Shaping a nanobody against a Nudix hydrolase domain

A glutamate two places before the end of the target's sequence was the most distinctive feature of this site: an acidic side chain followed by two greasy ones, within reach of all three loops of a nanobody. The target was a Nudix hydrolase domain-containing protein from Flavobacteriia. All structures and outcomes here were predicted by computer, and none was measured.

Target sequence: MKKIYRQAVMAVILNPDKKFLIGYSPRDKSYKFPQGGLEKGEDTISCIKRELKEELDYHLEERDILNVYQEKIAYPFPPDVHPVFIGQQLKIVKIRYNPKSNIIPQDDEFSVLHWISPEEMNQYNFEYREKAYHRALEICELI

Starting nanobody: QVQLVESGGGLVQPGRSLRLSCAASGYDIDFWSAAWYRQAPGKQRELVASIIITGRTKYADSVKGRFTISRDNGKNTVYLQMNSLKPEDTAVYYCNVGKGRYWGQGTQVTVSS

Predicted complex (target, then binder):
Amino acid sequence: MKKIYRQAVMAVILNPDKKFLIGYSPRDKSYKFPQGGLEKGEDTISCIKRELKEELDYHLEERDILNVYQEKIAYPFPPDVHPVFIGQQLKIVKIRYNPKSNIIPQDDEFSVLHWISPEEMNQYNFEYREKAYHRALEICELI
Amino acid sequence: QVQLVESGGGLVQPGRSLRLSCAASGYDIDFWSAAWYRQAPGKQRELVASIIITGRTKYADSVKGRFTISRDNGKNTVYLQMNSLKPEDTAVYYCNVGKGRYWGQGTQVTVSS
């Protein structure tokens, strides 16, 4: 079987205090940023709009997209996480939080959400994603 | 459109101080990194100081301890406080927002007896 990296997007959503949003995934038993895989024919903007709506019931307006970065991050999957993919490559979308779009976690994806600062990262378990997420914060100029 | 306007440059004697300002309009720069670069005649433009969204700063070795970059949330403005100025600090100073995304026109700083 050919082993490939899943192509995905992730959101770095910043509130006015410059904290970013993370959520606990019961499936993964760890914290992660809002993220999801590209579907066939989908561009980055369409993908992140769909994922935020599906995961958080969050309506993303394009005017709140601060940047779509060209540099991707990547992390490998542990054994048996996915039958086809050996890891994930993610484009990063920096987003200004719109408080009129309430954030409501969807049961399957996130059980709890937190707004955190970079210094608080060590209080949360990101498992195999942690190193790549620190790189994402560097790319977004949060560290 | 985003506009960056530098001010505060001038002619000063060695050992004196200047404060440069970079006023932004058209965007809220608080969600972007900002930096000051300088370019002396015949030299390449060099990074002097930068400040990221969360407030962490970096400085060129030649200015550490003498220069301080800061920003004012309410005024959409980035500052460079330049203390203990030396003749080698003479340059045109440029404000930059978003890692080269937006540039000001530059302000001249001349340090001379």
């Amino acid at each position: 079987m050919k082993k490939i990296y899943r192509q995905a997007v992730m959101a770095v959503i910043l509130n006015p205090d410059k904290k970013f949003l993370i959520g606990y995934s019961p499936r993964d038993k760890s914290y992660k940023f809002p993220q999801g895989g590209l579907e066939k024919g989908e561009d980055t903007i369409s993908c992140i709009k769909r994922e935020l709506k599906e995961e958080l019931d969050y309506h993303l307006e394009e005017r709140d997209i601060l940047n779509v970065y060209q540099e991707k991050i990547a992390y490998p999957f542990p054994p048996d996480v996915h039958p086809v993919f050996i890891g994930q490559q993610l484009k990063i979308v920096k987003i200004r939080y719109n408080p009129k779009s309430n954030i409501i976690p969807q049961d399957d994806e996130f059980s709890v959400l937190h707004w955190i600062s970079p210094e608080e990262m060590n209080q949360y378990n990101f498992e195999y994603r942690e190193k790549a997420y620190h790189r994402a914060l560097e790319i977004c100029e949060l560290i | 459109q985003v506009q960056l306007v530098e001010s505060g440059g001038g002619l000063v004697q060695p050992g004196r101080s200047l404060r440069l300002s970079c006023a932004a309009s058209g965007y809220d720069i608080d969600f972007w990194s900002a930096a000051w670069y300088r370019q002396a005649p015949g030299k390449q433009r060099e990074l002097v100081a930068s400040i990221i969204i969360t407030g962490r700063t970096k400085y060129a070795d030649s200015v550490k301890g003498r220069f301080t970059i800061s920003r004012d949330n309410g005024k959409n403005t980035v500052y460079l406080q330049m203390n203990s100025l030396k003749p080698e600090d003479t340059a045109v100073y440029y404000c930059n927002v978003g890692k080269g995304r937006y540039w000001g026109q530059g302000t001249q700083v001349t340090v001379s007896s």

Residues are numbered sequentially along each chain, without an antibody numbering scheme. In the starting model, the target's glutamate, E141, met the binder's S33 in CDR1, I52 and I53 in CDR2, and K99 in CDR3. CDR2 also lay against the target's L142 and I143, while the binder's F31 nestled among target residues L14, K18, L66 and R96. Each step mutated the best design so far and was compared with it.

With T54Q, the first step, the binder's predicted association with the target deteriorated. T54, in CDR2, had rested against the target's L142 and hydrogen-bonded to its backbone. With glutamine, the model found no reliable placement for the binder. Threonine holds its hydroxyl close to the main chain, so a longer side chain may have overshot its partner. T54 stayed.

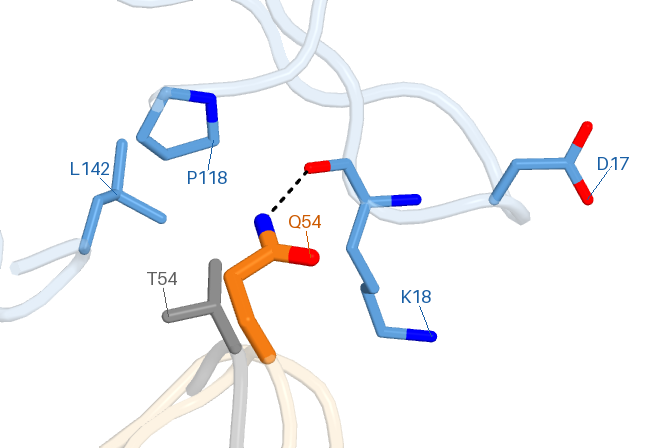
T54Q near the target's K18, P118 and L142, with the old side chain in gray, the new one in orange and target residues in blue. Each close-up shows one of several predicted models, with close polar atoms joined by dashes; the text counts only contacts that most of the models share.

When introduced into CDR3, K99I was predicted to impair binding. The lysine had lain against the target's E141, and the variant's docking was uncertain. Isoleucine is shorter, branched and uncharged, so it probably made a poorer neighbour for a carboxylate. The mutation was dropped.

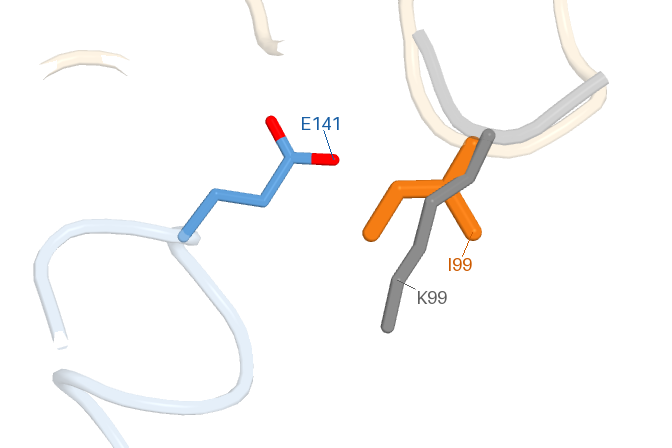
K99I beside the target's E141.

Together, S33A and I52T made predicted binding stronger. In CDR1, A33 gave up the serine hydroxyl but still lay against the target's E141 and hydrogen-bonded to it through the binder's backbone. In CDR2, I52 had touched target residues E141, L142 and I143, whereas T52 touched only I143. Elsewhere, the binder's R56 gained contact with I143 and its K99 bonded to the backbone of E138, while its I53 lost touch with the target's K94. Smaller side chains may have let the loops settle around the target's tail, though neither mutation could be credited alone. Both were carried forward.

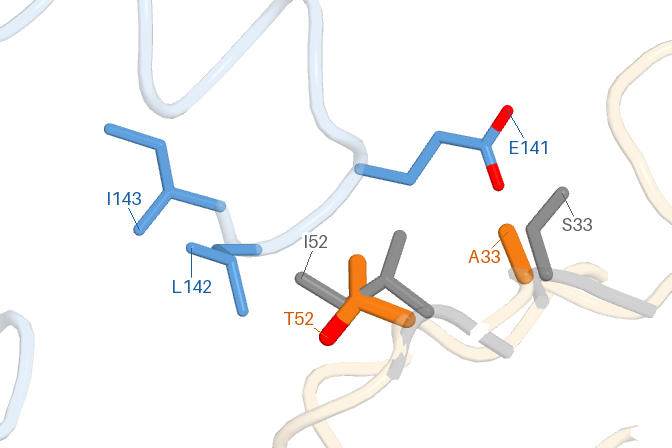
S33A and I52T beside the target's E141, L142 and I143.

Owing to W32T, the modelled complex weakened. The CDR1 tryptophan had covered the target's L66 and N67, and with threonine no dependable arrangement emerged. In this background, the small side chain apparently did not make up for the lost ring. The best design so far kept W32.

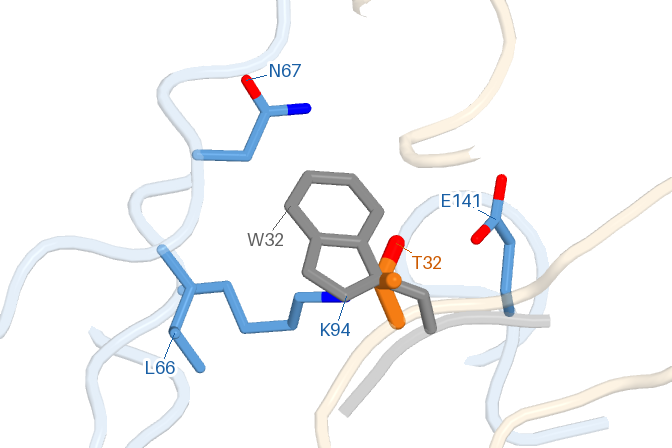
W32T with the target's L66, N67, K94 and E141.

With I53Y and K99N, the predicted association deteriorated sharply. The binder's I53 had fitted among target residues K18, E141 and L142, with a backbone-to-backbone hydrogen bond to E141, and its K99 had reached E138 and E141. The variant could not be placed with confidence. Tyrosine may have crowded CDR2, and asparagine lacked lysine's reach and charge, but the two effects could not be separated. Neither was kept.

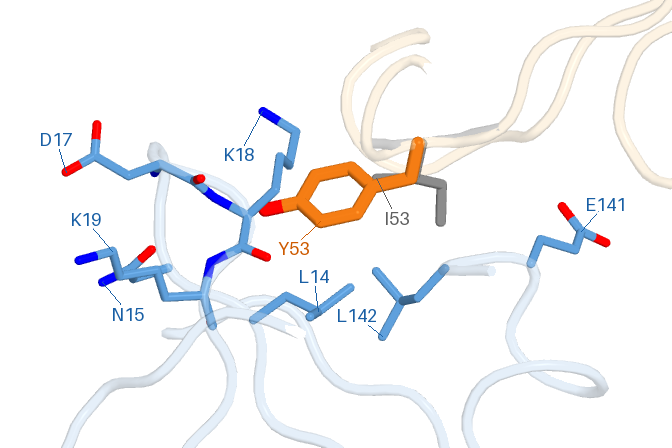
I53Y, laid onto the earlier design's pose, near the target's L14, K18, E141 and L142.

Introducing G98P greatly impaired predicted binding. This CDR3 glycine had only grazed the target's E141, so lost contact hardly explained why the binding mode became uncertain. Glycine allows backbone angles that proline forbids, and the loop may have needed that freedom. G98 remained.

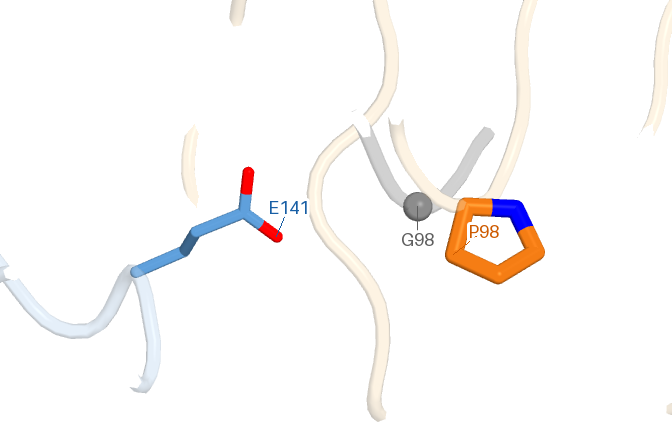
G98P near the target's E141.

R101Y made predicted binding much weaker. The binder's R101, in CDR3, had hydrogen-bonded to the target's N67 at the start but by now only brushed it. The tyrosine variant had no well-defined position on the target. So faint a contact did not account for so large a loss, and the arginine was retained.

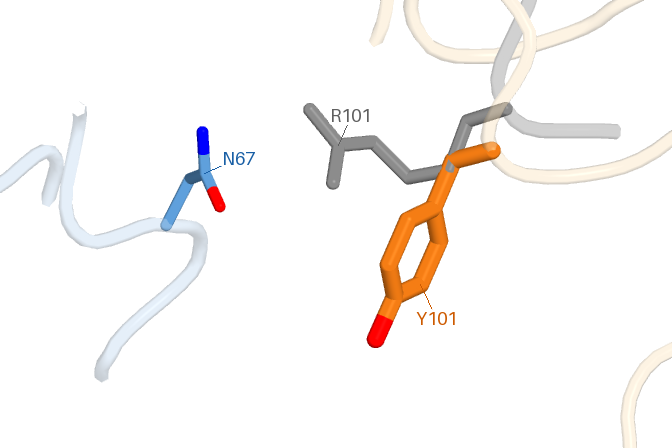
R101Y near the target's N67.

Owing to A33Q and I53N, the computed complex weakened greatly. Both binder positions had hugged the target's E141 and bonded to it through their backbones, and the model could no longer settle on a fit. Glutamine may have been too large for position 33, and asparagine would have offered a poorer match for the target's L142. Either could have been responsible, and both were discarded.

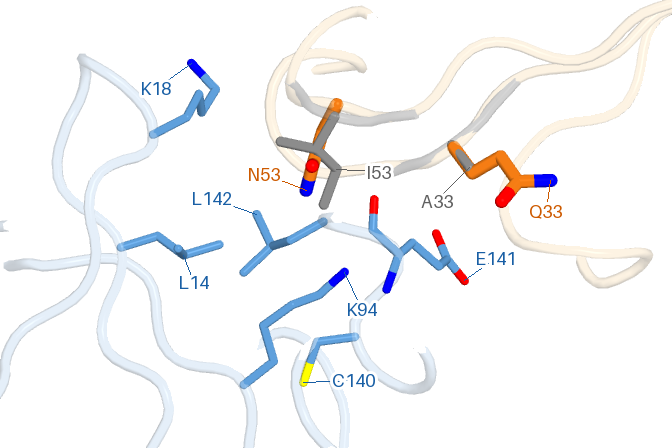
A33Q and I53N, laid onto the earlier design's pose, near the target's K18, K94, E141 and L142.

With K99R, the predicted association improved. Like lysine, this CDR3 arginine lay against the target's E141 and bonded to the backbone of E138, but it also reached the backbone of I143. The binder's T52 gained contact with the target's L142 as well. Arginine keeps the positive charge and spreads several hydrogen-bond donors across a flat tip, which plausibly let it bridge the end of a helix and the tail beyond. R99 joined the best design so far.

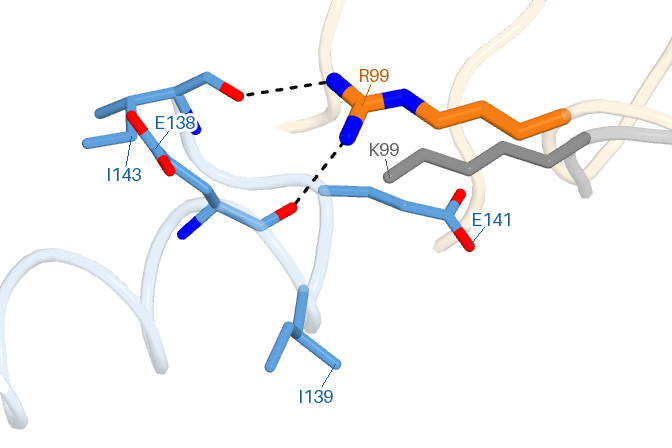
K99R among the target's E138, E141 and I143.

When introduced together, I53N and R99M severely impaired predicted binding. The binder's I53 had been touching target residues K18, K94, E141 and L142, and no trustworthy complex was found for the variant. Methionine is long but has neither the charge nor the donors that R99 presented to the target's backbone. That suggested length alone was insufficient at position 99, although the polar replacement of I53 clouded the comparison. Both mutations were set aside.

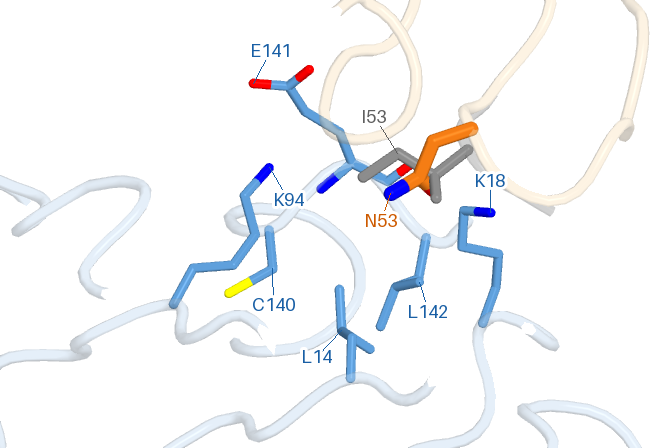
I53N, laid onto the earlier design's pose, near the target's K18, K94, E141 and L142.

T54E made computed binding far weaker. The binder's threonine now sat against the target's P118 and L142, still bonded to the L142 backbone, while the glutamate variant gave no clear docking. Like glutamine earlier, glutamate was probably too long for this spot, and it also brought a negative charge to an acidic region. T54 was kept.

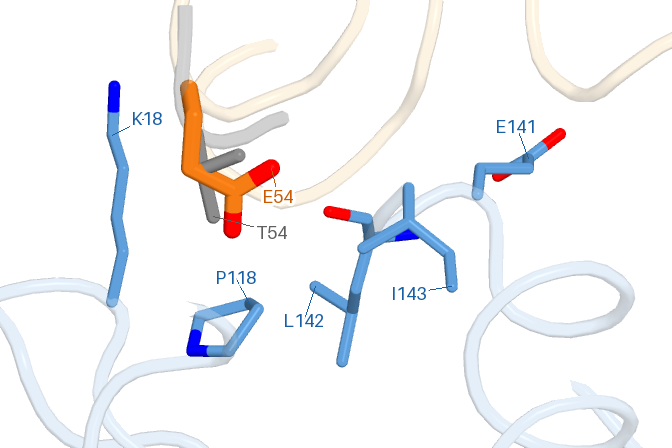
T54E near the target's K18, P118, E141, L142 and I143.

Owing to G98K, the predicted complex weakened markedly. The binder's glycine had again been at the very edge of the target's E141, and the lysine variant's placement was unreliable despite the opposite charge nearby. Two very different replacements had now fared badly, suggesting that CDR3 needed glycine's small size or flexibility. The mutation was dropped.

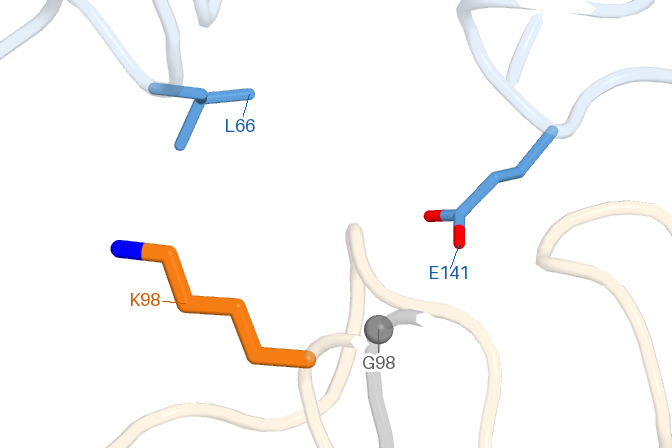
G98K near the target's L66 and E141.

With F31Y, W32L and I53R, the modelled association deteriorated steeply. The binder's F31 had filled the space among target residues L14, K18, L66 and R96, with a backbone hydrogen bond to K94. Its W32 had touched N67, and its I53 had lain by K18, K94, E141 and L142. The variant found no convincing fit. An added hydroxyl might have disturbed the phenylalanine's pocket, and arginine might have been repelled by the target's lysines, but no single cause was isolated. None of the three was adopted.

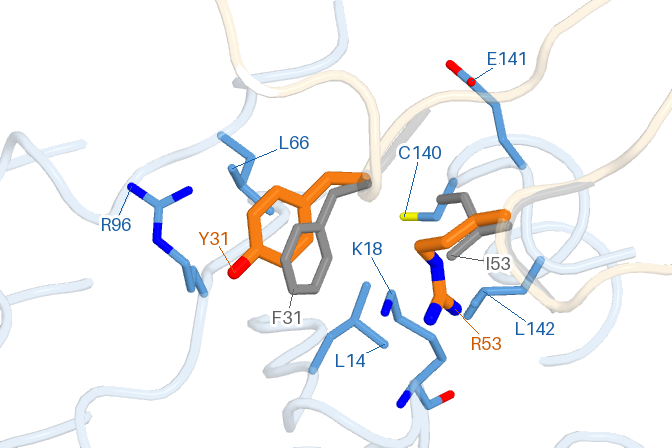
F31Y and I53R, laid onto the earlier design's pose, near the target's L14, K18, L66, R96 and L142.

Introducing D30E, W32T and A34L improved predicted binding. In CDR1, E30 preserved the aspartate's salt bridge with the target's K18. T32 exchanged the tryptophan's contact with N67 for a hydrogen bond to E141, and L34, like the alanine before it, made no lasting contact with the target. The binder's T54 lost its packing against P118 and L142. W32T had hurt when tried alone, so its effect may have depended on its companions or on the newly acquired R99, or the other two mutations may have outweighed it. All three were carried forward.

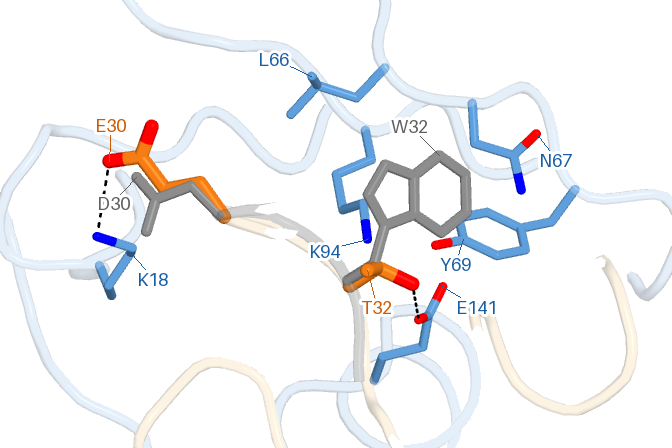
D30E and W32T near the target's K18, L66, N67 and E141.

R56W made predicted binding stronger. This CDR2 arginine had formed a salt bridge with the target's E119 and touched I143. Tryptophan hydrogen-bonded to E119 and lay against both residues. The binder's T52 also gained a hydrogen bond to the L142 backbone, and its T54 returned to P118 and L142. A broad ring with one donor seemed to suit this partly greasy, partly acidic surface better than a flexible charge did. W56 was kept.

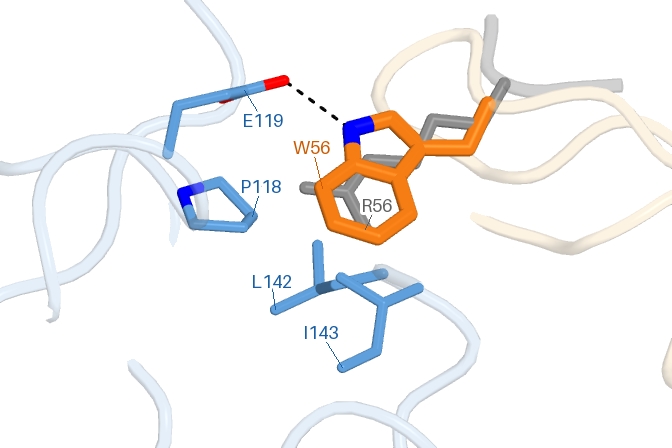
R56W beside the target's P118, E119, L142 and I143.

The best design overall carried D30E, W32T, S33A, A34L, I52T, R56W and K99R. It was predicted to bind far better than the starting nanobody, with a confidently modelled interface.

Final nanobody: QVQLVESGGGLVQPGRSLRLSCAASGYDIEFTALAWYRQAPGKQRELVASITITGWTKYADSVKGRFTISRDNGKNTVYLQMNSLKPEDTAVYYCNVGRGRYWGQGTQVTVSS

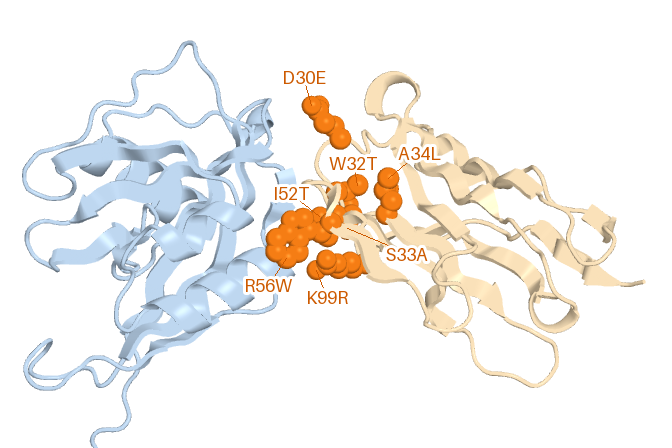
The whole final complex, with the target in pale blue, the binder in pale orange and the side chains that differ from the start as orange spheres.

The predictions favored a binder that enclosed the target's E141, L142 and I143 and hydrogen-bonded to their backbone. On the binder, that meant small residues at 32 and 33, isoleucine at 53, short hydroxyl-bearing threonines at 52 and 54, and arginine at 99. Flanking these, the best model had an acidic residue at 30 facing the target's K18, phenylalanine at 31 against its L14 and L66, and tryptophan at 56 across its E119 and I143. Support for the residues at 30 to 34, 52 and 53 came from combined mutations, and T32 was unfavorable on its own in an earlier design. The predictions argued against long side chains at 54, uncharged ones at 99, replacing G98, and tyrosine at 101. Every variant with an aromatic, polar or charged residue in place of I53 also fared much worse, though always alongside other mutations.